Biochemist: The target is a DUF4258 domain-containing protein from a Deltaproteobacteria bacterium, possibly just one domain of it: MGAGQLVEINKRLEPDEATKVISDIVRHGGEIVLSRHCRNRMNERNLSMHDLLAVLLNGVVEGSPEYSKEHEQYRYKVTGQTIDSGKATAVTVILNHRSILIVTVY

The starting design is an 88-residue minibinder: NRVLEKFRELAPEVVEELMRNGPESFLPFAFRLVRPSPDLSRKEKLELAELFRIAYRRYSEVPPDATPEEIVEFFIRVVEREARELLQ

Predicted structure:
């Protein structure tokens, strides 16, 4: 069972899988943790929590997942429309089956 | 108030979605309806989205045998009570 078993249970999800997992977590009331960088970026872009929710609930993961050593998980770029039809991307880490972290938005 | 009037206009459709596809479909669907609303400013759309979030937080208080009309009226009462500052 040694060190290898629990080093990291991180699975790279295909974009379609990640889209569904992230939206399902948010739809079921999962925790959305905002990093300090994400909060600053939202303020800079005049993005509200409602805009972020719109993107996470109705957006799609685009591009290849990128591994984050800091979070020991893959990062997924969720792109979608804001509440007023703008476009935004939320860089999202899946922490567990009920929680996600938003690293930044652009 | 234009935001409350729009909420009243859209709520039946959102309630239909709730009953058809369950509570998890509520916010995605509501937000998709808010986005294209042609006569609302960005601020008004954010307010409307908040009204749907408020209603969704109280969804579990709806009696299981409520009619669609009763659910809509319940949501209207909830948002009028809890979002008074937004609706002023």
């Amino acid at each position: 069972m040694g060190a290898g078993q629990l080093v990291e249970i991180n699975k790279r999800l295909e974009p379609d899988e990640a889209t569904k997992v992230i939206s399902d977590i948010v739809r079921h009331g999962g925790e959305i943790v905002l990093s300090r960088h994400c909060r600053n970026r939202m303020n800079e872009r005049n993005l509200s929590m409602h805009d972020l929710l719109a993107v996470l609930l109705n957006g799609v993961v685009e591009g290849s997942p990128e591994y984050s050593k800091e979070h020991e998980q893959y990062r997924y770029k969720v792109t979608g429309q804001t509440i007023d039809s703008g476009k935004a991307t939320a860089v999202t880490v899946i922490l567990n089956h009920r929680s996600i972290l938003i690293v930044t938005v652009y | 108030n234009r935001v409350l009037e729009k909420f009243r206009e859209l709520a039946p459709e959102v309630v239909e979605e709730l009953m058809r596809n369950g509570p998890e479909s509520f916010l995605p669907f509501a937000f998709r309806l808010v986005r294209p609303s042609p006569d609302l400013s960005r601020k008004e759309k954010l307010e409307l989205a908040e009204l749907f979030r408020i209603a969704y937080r109280r969804y579990s208080e709806v009696p299981p045998d409520a009619t669609p009309e009763e659910i809509v009226e319940f949501f209207i009462r909830v948002v009028e009570r809890e979002a008074r500052e937004l609706l002023q």

How does it sit?

Structural biologist: All the structures and outcomes here are computed, not measured. Binder helix 2 lays Pro28 and Phe31 against the target's helical surface around Leu53 and Leu57, with Phe31 also reaching target loop residue Ile83. Helix 3 lies along the target's His50 and Ile83, and its Arg42 meets target Asp51 and Asp84.

Biochemist: What does Phe31Leu do in helix 2?

Structural biologist: It ranks worse. Phenylalanine spans the target's Leu53, Ala54, Leu57 and Ile83, whereas leucine keeps only Leu53 and Ala54. The smaller side chain probably cannot bridge this hydrophobic patch.

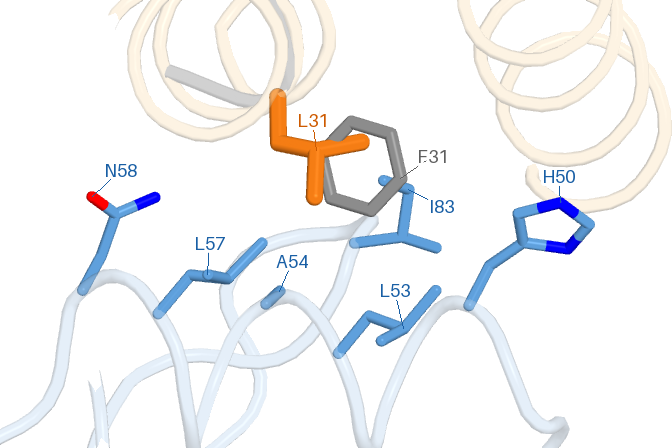
Phe31Leu near target Leu53, Ala54, Leu57 and Ile83, with the old side chain gray, the new one orange and target residues blue. Here and below, any dashes link polar atoms that lie close in one sampled model; the text goes by what most predictions agree on, which may be fewer bonds.

Biochemist: And Arg53Ile, in helix 3?

Structural biologist: That ranks better and becomes the template, the design that mutations are added to and compared with. Arginine rests against target Leu53, while isoleucine only grazes it and His50. Contacts don't explain the gain, though shedding a charge beside a hydrophobic surface may help.

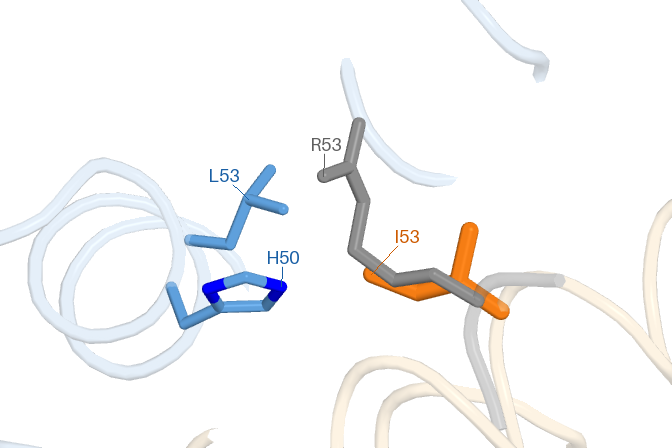
Arg53Ile beside target His50 and Leu53.

Biochemist: What about Pro28Asn together with Arg42Asn?

Structural biologist: The pair ranks far worse, with no reliable placement on the target. In the template, Pro28 lies against target Arg27 and Leu57, and Arg42 forms salt bridges with Asp51 and Asp84. Either substitution could be responsible.

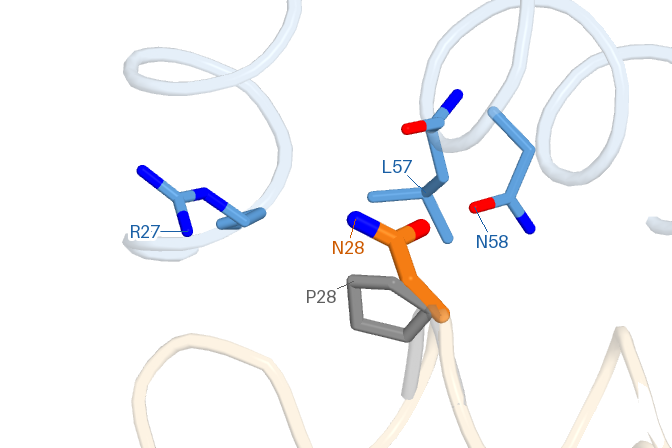
Pro28Asn, laid onto the earlier design's pose, near target Arg27, Leu57 and Asn58.

Biochemist: How does Ala49Asn fare in helix 3?

Structural biologist: It is computed to be unfavorable. Alanine fits against the target's His50 and Ile83, but asparagine hardly engages either, and binder Val34 loses Ile83. Despite new contacts elsewhere, a larger polar group seems to disturb a close fit.

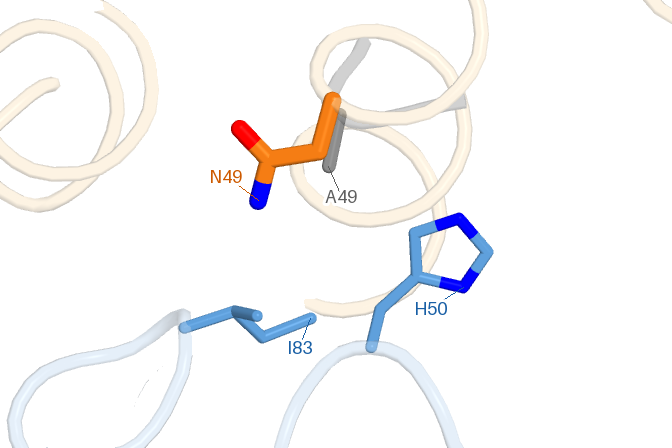
Ala49Asn beside target His50 and Ile83.

Biochemist: Suppose the mutation is Arg42Trp.

Structural biologist: The variant ranks far worse, and its position on the target becomes uncertain. Arginine pairs with target Asp51 and Asp84 and hydrogen-bonds to the backbone of Asn46. A bulky, neutral ring presumably cannot serve that acidic site.

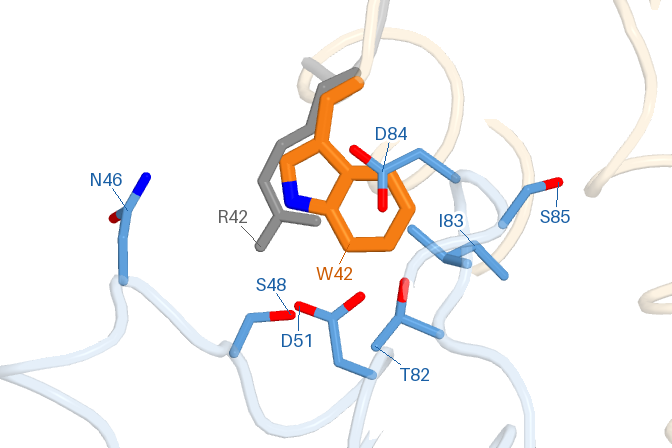
Arg42Trp, laid onto the earlier design's pose, near target Asn46, Asp51 and Asp84.

Biochemist: What happens with Glu24Gly in helix 2?

Structural biologist: It is computed to be favorable and joins the template. By this stage the glutamate only brushes target Arg27 and His28, as does glycine. Binder Phe31 picks up contact with target Leu57, so the helix may settle better without the side chain.

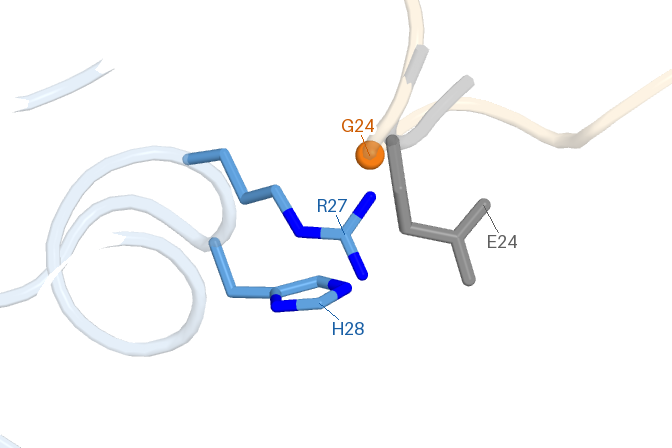
Glu24Gly beside target Arg27 and His28.

Biochemist: And Asn21Glu, in helix 1?

Structural biologist: The ranking is about the same, so the template stands. Neither residue has a lasting contact with the target, which may be why the added charge matters little.

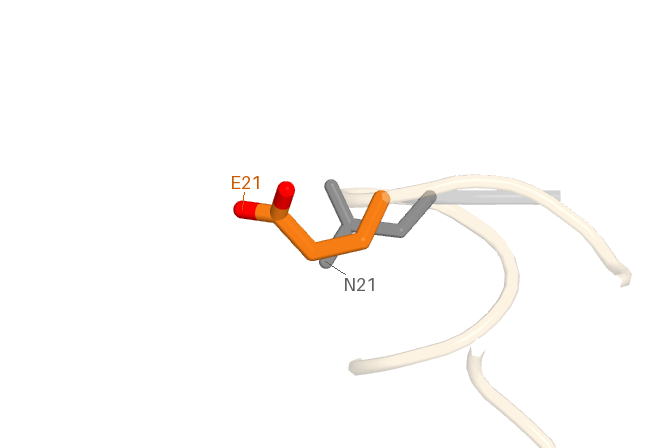
Asn21Glu, with no target residue close enough to be drawn.

Biochemist: What does Arg35Ala do in helix 2?

Structural biologist: It makes little difference and is not kept. Arginine hydrogen-bonds to target Gln81 and leans on Ile83 and Ser85; alanine has just a backbone hydrogen bond to Ser85. The long side chain appears dispensable.

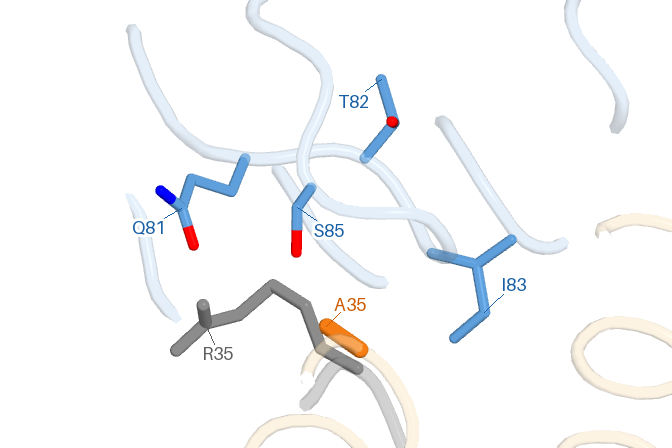
Arg35Ala near target Gln81, Ile83 and Ser85.

Biochemist: How about Phe31Ile?

Structural biologist: That ranks far worse. In this template the ring touches the target's His50, Leu53, Ala54, Leu57 and Ile83, and isoleucine retains only Leu53 and Ala54. Hydrophobicity without the ring's reach seems insufficient.

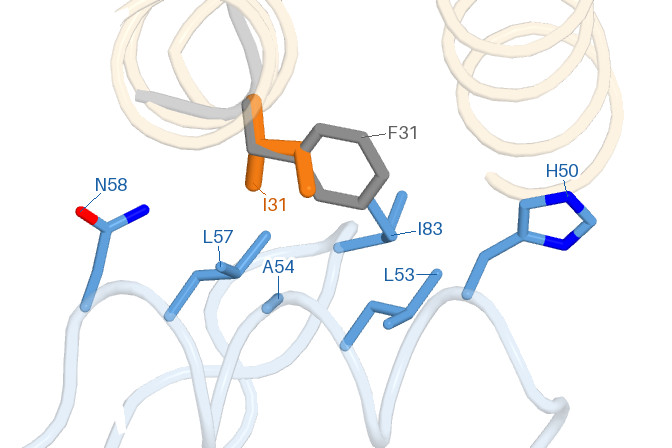
Phe31Ile among target His50, Leu53, Ala54, Leu57 and Ile83.

Biochemist: And Phe31Ser?

Structural biologist: Serine is computed to be unfavorable. It merely skims target Ala54, Asn58 and Ile83, and the binder's Lys45 and Ala49 lose Ile83. Binder Leu27 gains target Leu57, but apparently cannot make up for the ring.

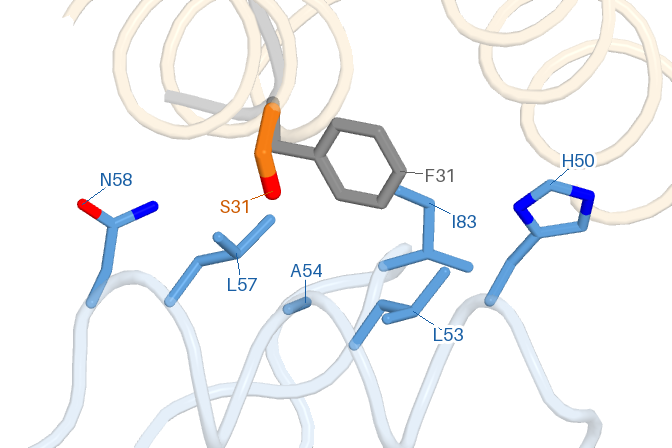
Phe31Ser near target Ala54, Asn58 and Ile83.

Biochemist: What about Phe31Val?

Structural biologist: It ranks far worse. Of the ring's target partners, valine keeps only Ala54. Size alone cannot explain the pattern, since serine costs less. Valine and isoleucine both branch at the beta carbon, which may add a penalty in a helix.

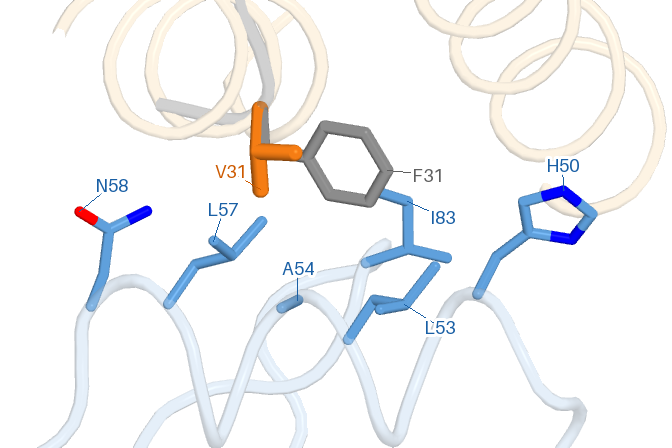
Phe31Val near target Leu53, Ala54, Leu57 and Ile83.

Biochemist: How does Pro28Asp fare in helix 2?

Structural biologist: It ranks worse. Aspartate still touches target Leu57, but loses proline's contact with Arg27 and the backbone hydrogen bond to Asn58. Binder Arg32 also loses its bond to Asn58. Proline's rigid, nonpolar ring may hold this stretch in register.

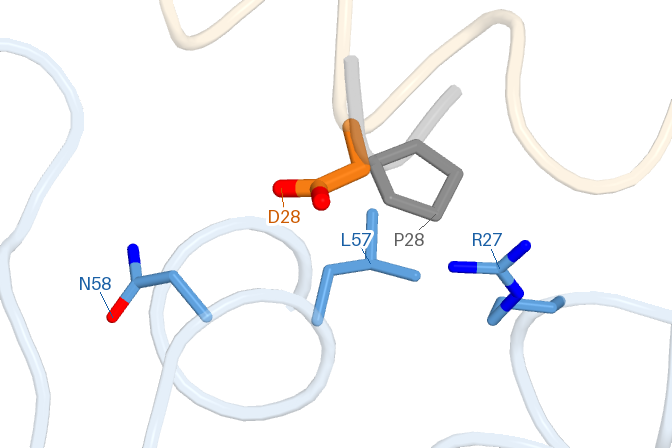
Pro28Asp near target Arg27, Leu57 and Asn58.

Biochemist: What if Met19Phe is combined with Ile53Tyr?

Structural biologist: Together they are computed to be unfavorable. Position 19, in helix 1, has no stable target contact either way. Tyrosine sits against target Leu53 more fully than isoleucine, but binder Leu46 loses target His50. Neither mutation can be singled out.

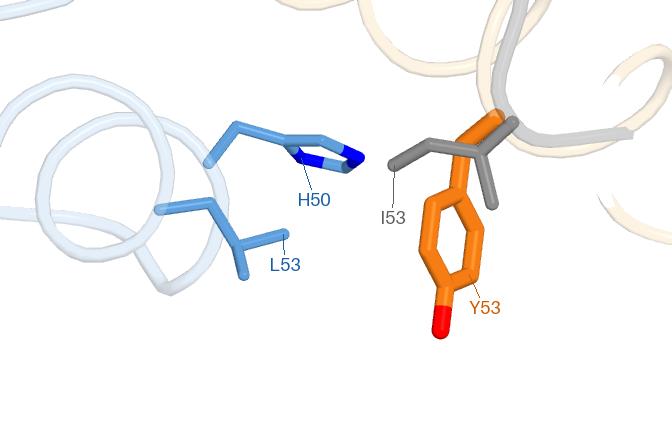
Ile53Tyr beside target His50 and Leu53.

Biochemist: And Tyr56Trp with Ile71Ala?

Structural biologist: This variant ranks better, and both mutations enter the template. In helix 3, tyrosine scarcely reaches target Arg27, whereas the larger tryptophan lies against His28 and Gly29. Position 71, in helix 4, stays off the interface. The new packing is a plausible cause, but the two effects are not separated.

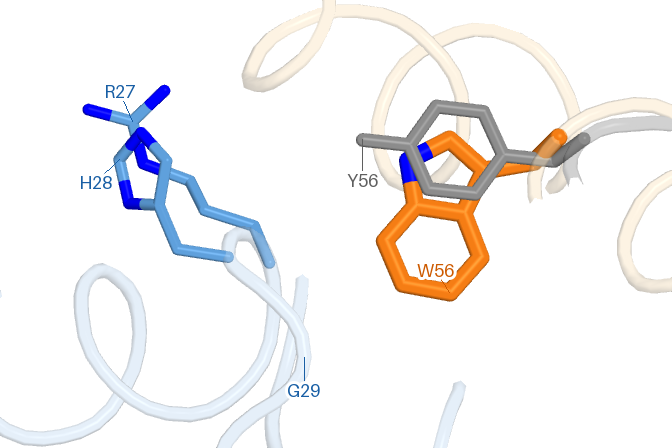
Tyr56Trp near target Arg27, His28 and Gly29.

Biochemist: What does Arg42Lys do?

Structural biologist: It ranks worse, even with the charge preserved. Lysine still touches target Asp84, but the salt bridges and the bond to Asn46's backbone disappear. Arginine's broad guanidinium group probably reaches several partners in a way that a single amine cannot.

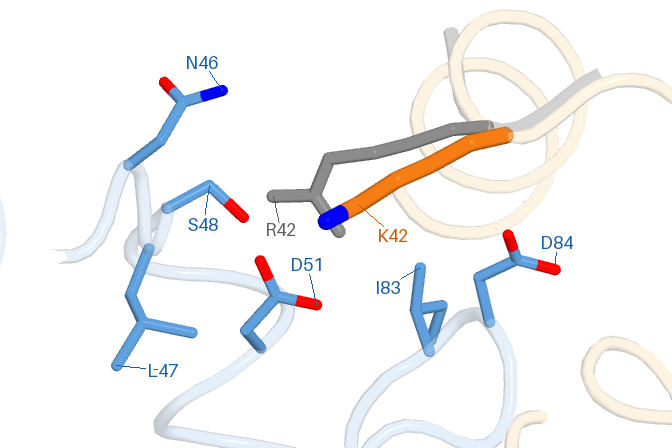
Arg42Lys near target Asn46, Asp51 and Asp84.

Biochemist: How about Ala49Glu?

Structural biologist: It is computed to be strongly unfavorable, with no dependable binding pose. As with asparagine, the space that alanine occupies against target His50 and Ile83 seems too tight for a larger polar side chain, and burying a charge could add to the cost.

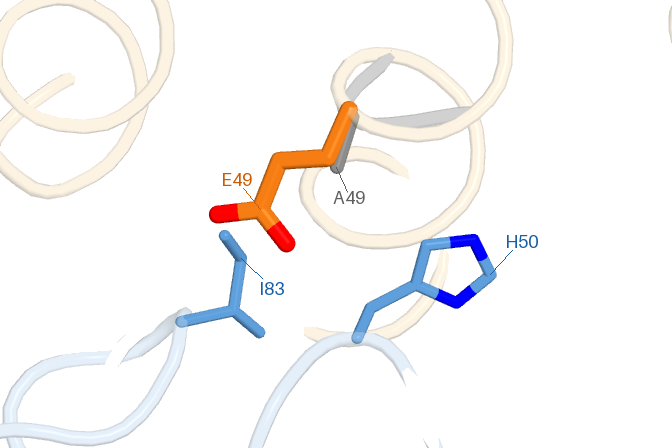
Ala49Glu, laid onto the earlier design's pose, beside target His50 and Ile83.

Biochemist: And Arg35Pro?

Structural biologist: The ranking is essentially unchanged, and the template keeps arginine. Proline preserves the packing against target Gln81, Ile83 and Ser85, exchanging the Gln81 hydrogen bond for a backbone one to Ser85. Like alanine, it suggests that arginine is optional here.

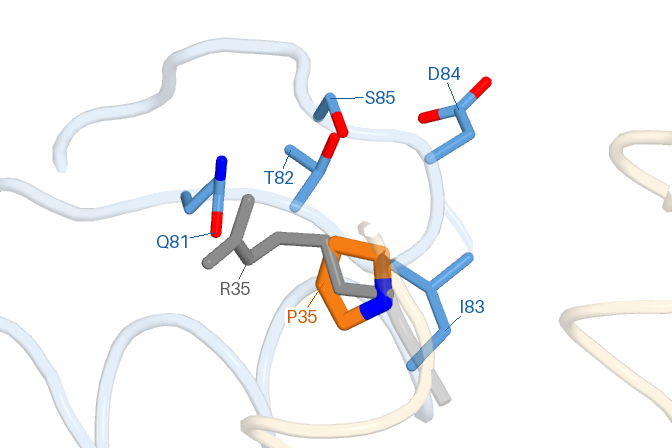
Arg35Pro near target Gln81, Ile83 and Ser85.

Biochemist: Which design comes out best overall?

Structural biologist: The one carrying Glu24Gly, Arg53Ile, Tyr56Trp and Ile71Ala. It ranks far better than the start, and its interface is predicted with confidence. Its sequence is: NRVLEKFRELAPEVVEELMRNGPGSFLPFAFRLVRPSPDLSRKEKLELAELFIIAWRRYSEVPPDATPEEAVEFFIRVVEREARELLQ

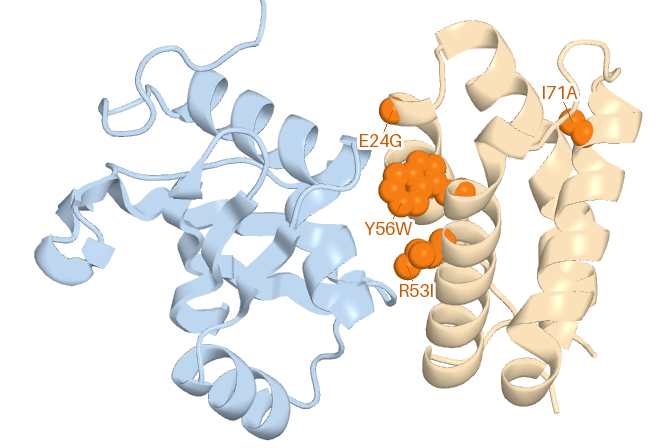
The whole final complex, with the target pale blue, the binder pale orange and side chains that differ from the start as orange spheres.

Biochemist: So what does this target want from a binder?

Structural biologist: The predictions favor phenylalanine at binder position 31, spanning the target's Leu53, Ala54, Leu57 and Ile83, and arginine at 42, joining target Asp51, Asp84 and the Asn46 backbone. They also favor a small alanine at 49, against target His50 and Ile83, and proline at 28, against target Arg27 and Leu57.

Around that core, glycine is preferred to glutamate at binder position 24, and isoleucine to arginine at 53. Tryptophan at 56 extends the interface to target His28 and Gly29, though its support comes only in combination with Ile71Ala. Positions 21 and 35 tolerate the substitutions tried.

The predictions argue against smaller side chains at 31, especially beta-branched ones, larger polar residues at 49, aspartate at 28, and replacing Arg42, even with lysine.